The target was a DUF2383 domain-containing protein.

Target sequence: MEANKSYKSFNENKSIEELKYNMLQYTIRIEEELIEYKFYQNLIEASTFKGNSMNLFENLEMFKKDIKTTEKEAFALLDEIKLHSNSISNKIECDDLSCDNFFINKHNELEEKTYNFFRKCKAFKIQMFQYLESVLKI

Starting minibinder sequence: DDDDDDDDDEDEEEKRQLRKILMEIADRMRKEVPDDEEDPLEEEFDELASGDYDVEELMRILKKFLKILAKFLKNTDDFDDDDD

The predicted pose of the binder on its target:
Amino acid sequence: MEANKSYKSFNENKSIEELKYNMLQYTIRIEEELIEYKFYQNLIEASTFKGNSMNLFENLEMFKKDIKTTEKEAFALLDEIKLHSNSISNKIECDDLSCDNFFINKHNELEEKTYNFFRKCKAFKIQMFQYLESVLKI
Amino acid sequence: DDDDDDDDDEDEEEKRQLRKILMEIADRMRKEVPDDEEDPLEEEFDELASGDYDVEELMRILKKFLKILAKFLKNTDDFDDDDD
């Protein structure tokens, strides 16, 4: 329905403490996704499925691969957030306007990556849950 | 004589693991439920926690979980979506 949705930044007027808090919250949420994805891997491996379902093995292997890809993205994103959080700490002593603009732009880029990561996670979960529900034996 | 039925033991262990996986997923999803909603899995979680389950019941509960979770995610907005 929404054909032209994109991430919009509203960080231009936020304090340094607010930006740092946001990065902490993103870190926590990403780490929770990693824990959830471990359970999804276990669920796929443990579940009993209809033996006659078309392309069952191929689809299960696709979901396992997507889980692994998502885990790699999560670790890479956590590393970027950590580096940026360190930059926030170092920038507290910089009151220059040019520091603020450069810093905010990098912060916005990272938030967009984080938003897109969560959006992809949500889409993946919906697809996986619907598929697994359709192929479960019962 | 009981130890020779490995197939039965693996099925029982796999179902115990599935039960634990479902309970953990439900616990984590409960923390993500918005304030305006009850836990969408509460009844299924209570059933899973309280019963001596058989294979068919665990699969029925799993199927319900997956359907409820997919619907919940479709209806839940992201925290940082563009509807602010």

All structures and binding outcomes described here were computed, and none was measured by experiment.

## Trial 1: Positions 18 and 62

The first trial introduced p.Leu18Thr + p.Leu62Tyr into the starting binder. Leu18, in helix 1, grazed target Leu43, while Leu62, in helix 3, lay against target Leu43 and Leu136. The predicted effect on binding was strongly detrimental. No reliable complex emerged, and the pair was discarded. Tyrosine may have crowded a leucine-sized site, or threonine offered too little hydrophobic surface.

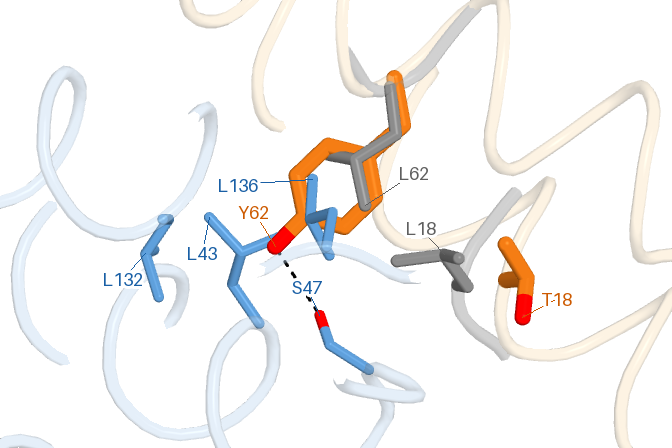
Binder p.Leu18Thr + p.Leu62Tyr with target Leu43, Ser47, Leu132 and Leu136, showing old side chains in gray, new ones in orange and target residues in blue. In every panel, a dashed line is a polar contact in that particular model; the description keeps to bonds found in a majority of the models.

## Trial 2: Positions 14 and 28

The mutations p.Glu14Ser + p.Arg28Ser altered helix 1, where Glu14 brushed target Ser47 and Arg28 rested on target Ile35. For this pair, predicted binding was steady, and neither was kept. Ser14 had no lasting contact, while Ser28 touched and hydrogen-bonded to target Glu36, perhaps offsetting the lost packing.

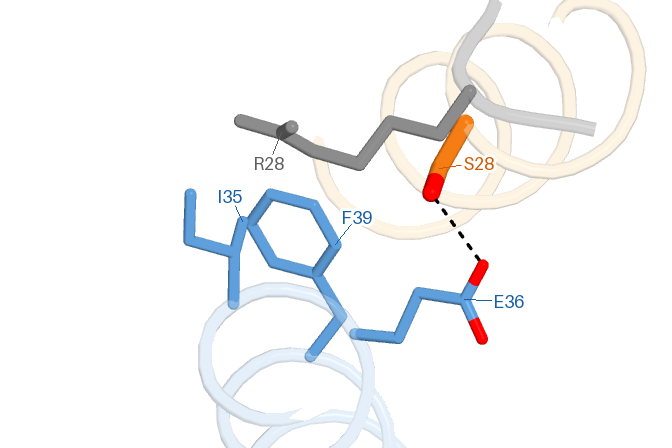
Binder p.Arg28Ser with target Ile35, Glu36 and Phe39.

## Trial 3: Position 24

The mutation p.Glu24Met replaced a helix 1 glutamate lying against target Phe39. With it, the binder likely ranked below the best design so far, and glutamate stayed. The variant could not be placed reliably on the target. Methionine usually suits an aromatic neighbor, so the contacts left this loss unexplained.

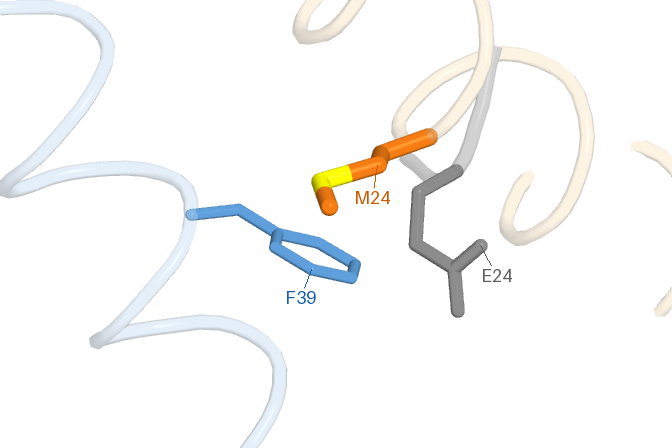
Binder p.Glu24Met with target Phe39.

## Trial 4: Positions 63 and 66

In helix 3, p.Lys63Tyr + p.Leu66Phe replaced a lysine that touched target Glu133 near the like-charged target Lys50, and a leucine nestled against target Phe129, Leu132 and Glu133. The modelled effect on binding was highly unfavorable, and both were dropped. No dependable binding mode appeared, possibly because the rings were too bulky for this helix face.

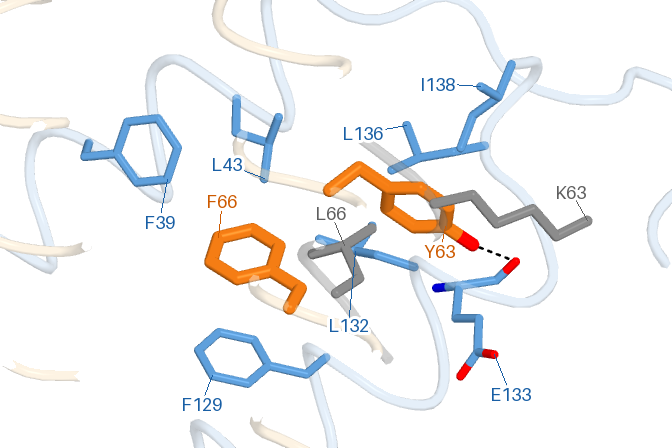
Binder p.Lys63Tyr + p.Leu66Phe with target Phe39, Leu43, Phe129, Leu132, Glu133, Leu136 and Ile138.

## Trial 5: Positions 28 and 66

The pair p.Arg28Ile + p.Leu66Val changed the binder residues touching target Ile35 and the target patch around Phe129, respectively. Predicted binding was lower, so the starting design stood. The position of the binder became uncertain. Valine is shorter than leucine and less suited to helices, which could have mattered, but the mutations were not separated here.

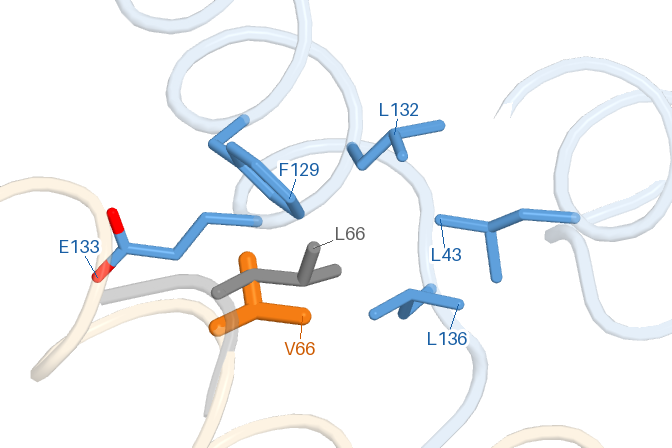
Binder p.Leu66Val with target Leu43, Phe129, Leu132, Glu133 and Leu136.

## Trial 6: Positions 18 and 22

With p.Leu18Phe + p.Leu22Arg, helix 1 gave up Leu18, which skimmed target Leu43, and Leu22, which had no regular target partner. The variant likely ranked far below the best design so far and was rejected. It had no well-defined placement. Leu22 may have supported the binder's own core, where a charge would be costly, although the larger residue at 18 could also have interfered.

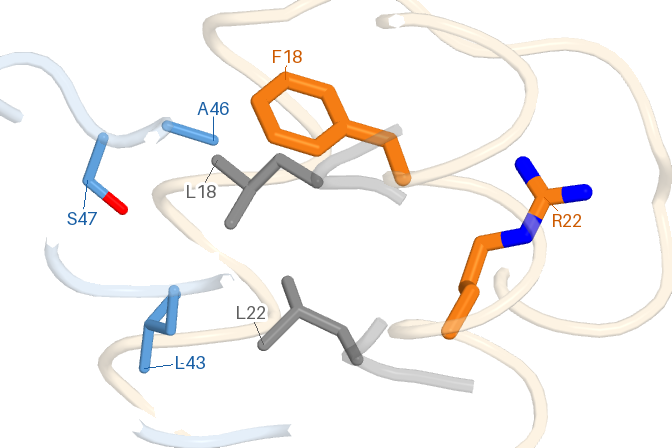
Binder p.Leu18Phe + p.Leu22Arg with target Leu43, Ala46 and Ser47.

## Trial 7: Positions 32 and 78

The mutations p.Glu32Tyr + p.Asp78Val replaced two acidic binder residues. Glu32, in helix 1, sat near the target's own Glu32, while Asp78, in the terminal loop, made no stable contact. The predicted effect on binding was favorable, and both were carried forward.

Tyr32 hydrogen-bonded to target Glu36 and Lys125. Val78 settled against target Tyr115, Phe118 and Arg119, with a backbone hydrogen bond to target Arg29. Elsewhere, binder Phe79 reached target Tyr26, and binder Lys63 gained contact with target Leu136 and a hydrogen bond to the target Glu133 backbone. Relief of charge repulsion and new hydrophobic packing were both plausible causes.

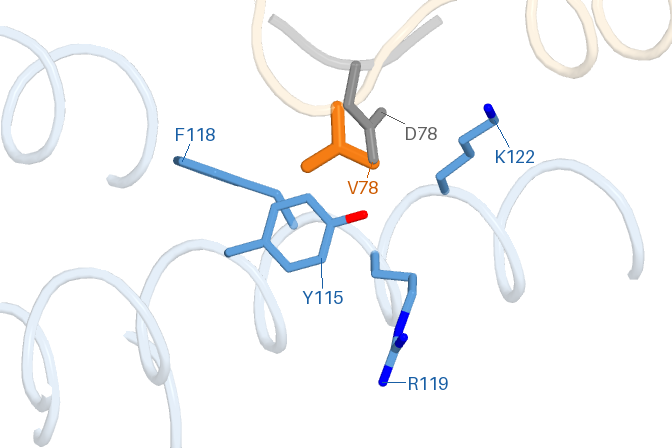
Binder p.Asp78Val with target Tyr115, Phe118, Arg119 and Lys122.

## Trial 8: Position 66

The mutation p.Leu66Ile exchanged the leucine against target Phe129, Leu132 and Glu133 for its isomer. Computed binding was much lower, and leucine was retained. Ile66 no longer reached target Leu132, binder Lys63 lost its hydrogen bond to the target Glu133 backbone, and binder Leu73 left target Ile126. Branching nearer the backbone probably unsettled helix 3, suggesting that shape mattered as well as hydrophobicity.

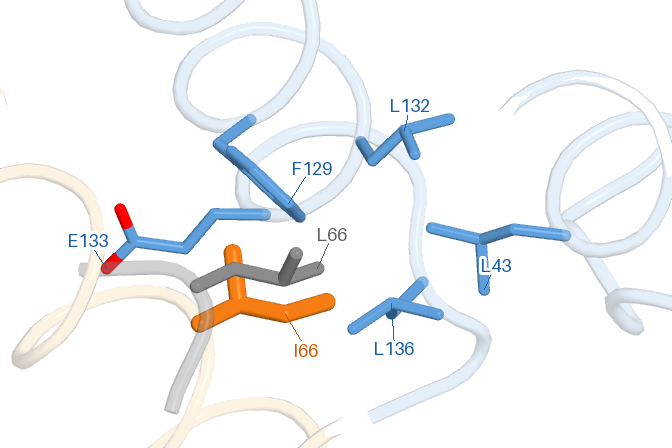
Binder p.Leu66Ile with target Leu43, Phe129, Leu132, Glu133 and Leu136.

## Trial 9: Positions 62 and 66

The pair p.Leu62Lys + p.Leu66Tyr replaced the leucines facing target Leu136 and the target patch around Phe129. With these changes, the binder likely ranked far below the best design so far, and neither was adopted. No credible complex was obtained. A charge and a large polar ring presumably fitted this hydrophobic surface poorly, though their separate costs were unknown.

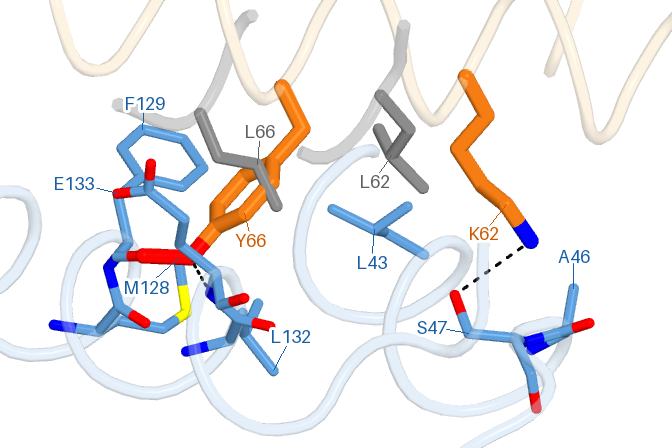
Binder p.Leu62Lys + p.Leu66Tyr with target Leu43, Ala46, Ser47, Met128, Phe129, Leu132 and Glu133.

## Trial 10: Position 82

The mutation p.Asp82Leu changed a tail residue with no persistent target contact. Its predicted effect on binding was neutral, and it was set aside. Leu82 met target Tyr115, but binder Phe79 left target Tyr26, so the tail apparently traded one contact for another.

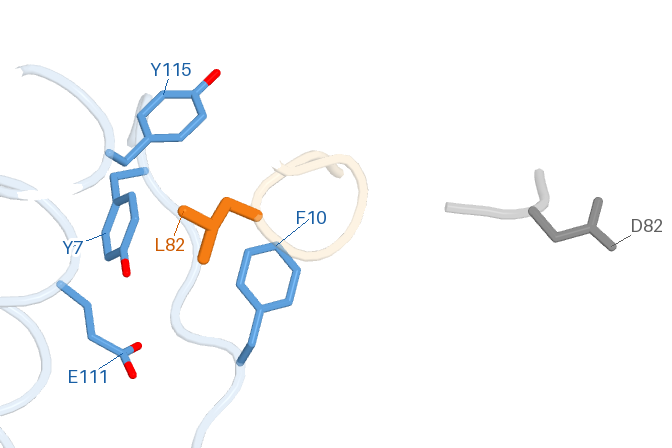
Binder p.Asp82Leu, with the old binder overlaid on the new pose, beside target Tyr7, Phe10, Glu111 and Tyr115.

## Trial 11: Positions 69 and 73

In helix 3, p.Leu69Tyr + p.Leu73Pro replaced Leu69, which touched target Phe129, and Leu73, which spanned target Lys122, Lys125, Ile126 and Phe129. Expected binding was far lower, and both leucines stayed. The variant found no reliable seat on the target. Proline lacks the amide hydrogen that sustains a helix and may have distorted it, while tyrosine may have added crowding.

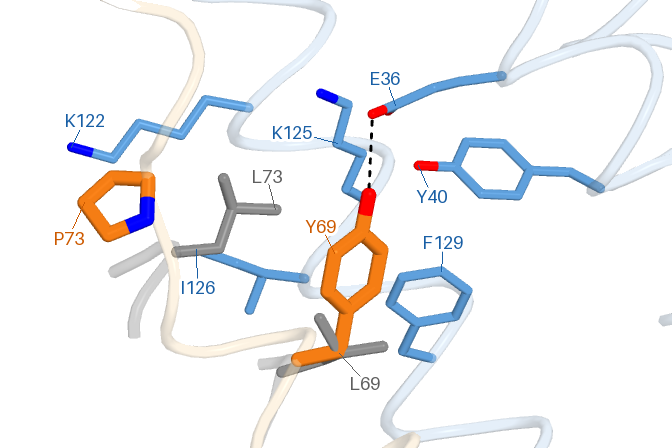
Binder p.Leu69Tyr + p.Leu73Pro with target Glu36, Tyr40, Lys122, Lys125, Ile126 and Phe129.

## Trial 12: Positions 67 and 78

The pair p.Lys67Tyr + p.Val78Ala altered Lys67, which grazed target Glu133, and Val78, which engaged target Arg29, Tyr115, Phe118 and Arg119. The variant likely ranked below the best design so far and was not kept. Tyr67 remained peripheral, Ala78 made no lasting contact, and binder Phe79 left target Tyr26, although binder Ile21 gained target Phe39. Either the looser tail or the loss of a positive charge near Glu133 could have contributed.

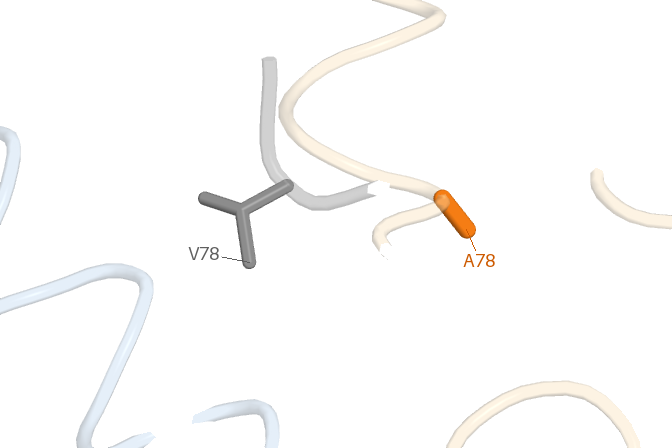
Binder p.Val78Ala, with the old binder overlaid on the new pose and no target residue near enough to draw.

## Trial 13: Position 63

The mutation p.Lys63Arg replaced a lysine that touched target Leu136 and formed both a salt bridge and a backbone hydrogen bond with target Glu133. The computed effect on binding was detrimental, so lysine remained. Arg63 kept the salt bridge and reached target Ile138, and binder Ile21 met target Phe39, but the hydrogen bond and Leu136 contact disappeared. Lysine's compact tip seemingly fitted better than a broad guanidinium group of equal charge.

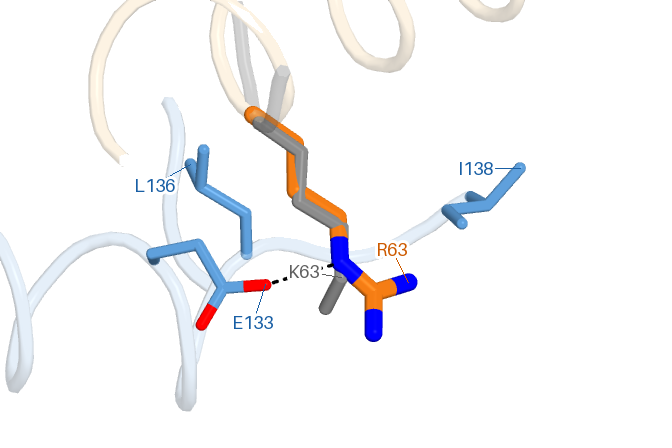
Binder p.Lys63Arg with target Glu133, Leu136 and Ile138.

## Trial 14: Position 59

The mutation p.Met59Lys changed a helix 3 residue resting on target Thr48. Predicted binding was higher, and this variant became the best design so far. Lys59 lay instead against Ile138, at the end of the target chain. Binder Gln17 gained hydrogen bonds to target Ser47, including its backbone, and binder Lys63 gained one to the target Leu136 backbone. Lysine's hydrocarbon stem and charged tip probably suited this exposed edge and allowed a slight resettling of the binder.

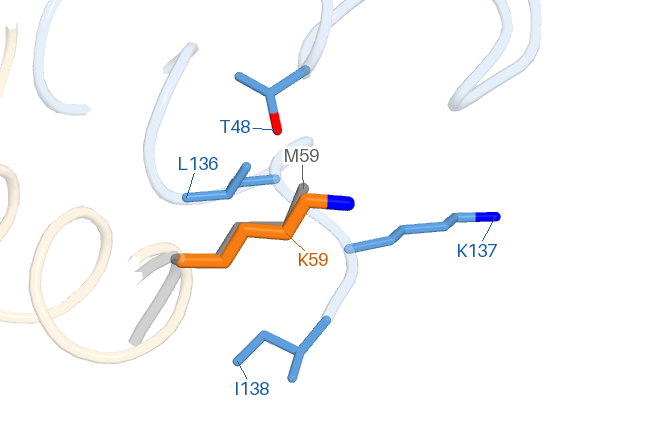
Binder p.Met59Lys with target Thr48, Leu136, Lys137 and Ile138.

## Trial 15: Positions 70 and 74

The pair p.Ala70Val + p.Lys74Leu replaced Ala70, in light contact with target Ile126, Phe129 and Gln130, and Lys74, which leaned on target Ile126. The variant likely ranked alongside the best design so far and was not adopted. Val70 pressed against target Phe129 and Gln130, and Leu74 preserved the Ile126 contact. Binder Lys67 gained a salt bridge to target Glu133, but binder Tyr32 lost its hydrogen bond to target Glu36, so gains and losses may have cancelled.

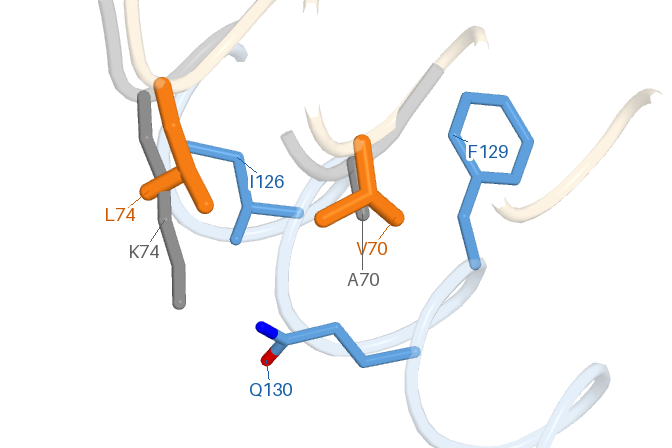
Binder p.Ala70Val + p.Lys74Leu with target Ile126, Phe129 and Gln130.

## Trial 16: Position 28

Here p.Arg28Ile was tested alone, replacing an arginine that now lay against target Glu36. Its predicted effect on binding was favorable, and it was carried forward. Ile28 contacted target Phe39 and Tyr40, while binder Tyr32 moved against target Glu36. A compact hydrophobic side chain probably suited these rings better than arginine. This pointed toward p.Leu66Val as the liability in trial 5, although the surrounding sequence had since changed.

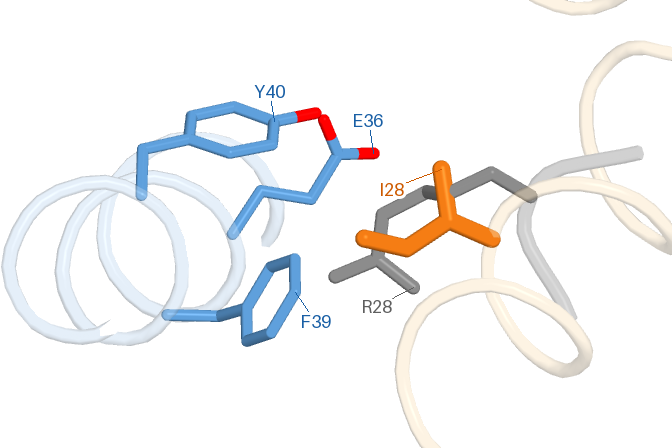
Binder p.Arg28Ile with target Glu36, Phe39 and Tyr40.

## Trial 17: Position 78

The reversion p.Val78Asp removed the valine that engaged target Arg29, Tyr115, Phe118 and Arg119. Modelled binding was steady, and valine stayed. Asp78 made no stable contact, but binder Thr76 gained a hydrogen bond to target Lys122, perhaps in compensation. Valine was thus dispensable in this background, suggesting that p.Glu32Tyr supplied much of the gain in trial 7 and that lost valine packing might not explain trial 12.

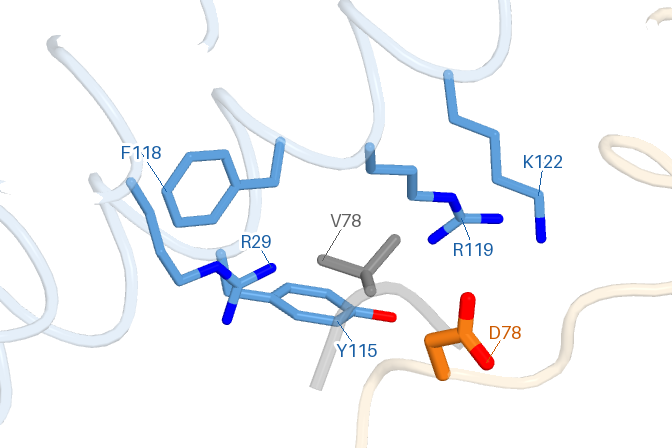
Binder p.Val78Asp with target Arg29, Tyr115, Phe118, Arg119 and Lys122.

## Trial 18: Position 25

The mutation p.Ile25Leu changed a helix 1 residue touching target Phe39. With it, the binder likely ranked level with the best design so far, and isoleucine was retained. Leu25 made the same contact, so this site appeared to accept either isomer, unlike position 66.

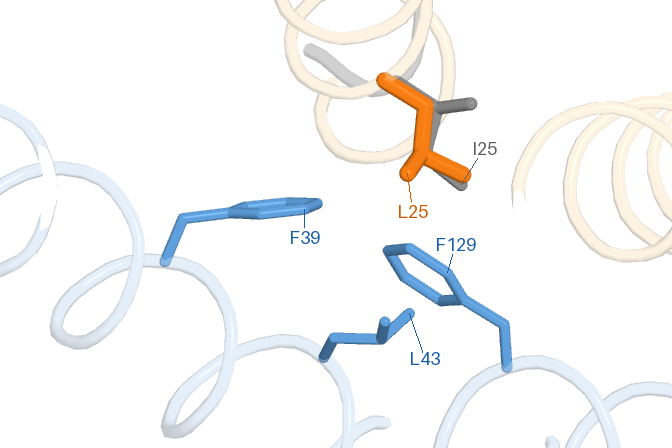
Binder p.Ile25Leu with target Phe39, Leu43 and Phe129.

## What the predictions favored

The overall best design came from trial 16 and carried p.Arg28Ile + p.Glu32Tyr + p.Met59Lys + p.Asp78Val. It was predicted to bind far better than the starting design, with a confidently modelled interface.

Final sequence: DDDDDDDDDEDEEEKRQLRKILMEIADIMRKYVPDDEEDPLEEEFDELASGDYDVEELKRILKKFLKILAKFLKNTDVFDDDDD

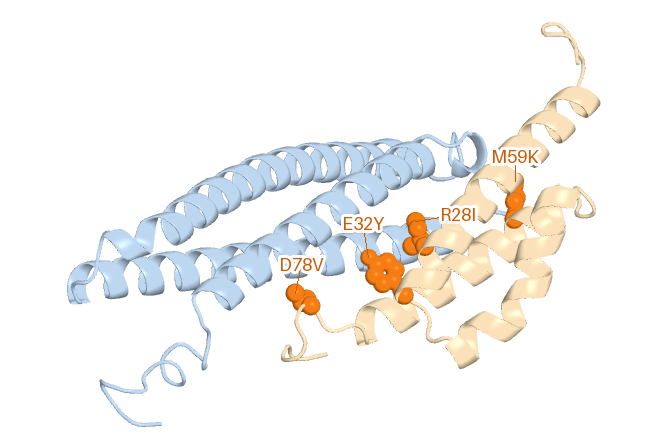
The final complex, with the target in pale blue, the binder in pale orange and side chains that differ from the start as orange spheres.

The predictions favored a row of leucines at binder positions 62, 66, 69 and 73, covering target Ile126, Phe129, Leu132 and Leu136. Every variant that altered this row fared worse, although only Leu66 was changed alone. Beside it, lysines at binder positions 59 and 63 suited the end of the target chain, combining packing with hydrogen bonds to its backbone and, for Lys63, a salt bridge to target Glu133.

On helix 1, the models favored isoleucine at 28 against target Phe39 and Tyr40, either isoleucine or leucine at 25, and tyrosine at 32 to bridge target Glu36 and Lys125. Binder Gln17 added hydrogen bonds to target Ser47. Binder Val78 and Phe79 covered the target surface around Tyr115 and Phe118, but extra hydrophobicity in the tail brought no clear benefit by itself.

The predictions argued against isoleucine at binder position 66, arginine at 63 and methionine at 24. Less directly, they also disfavored rings, charges or proline in the leucine row, disturbance of binder Leu18 and Leu22, and an acidic residue facing target Glu32.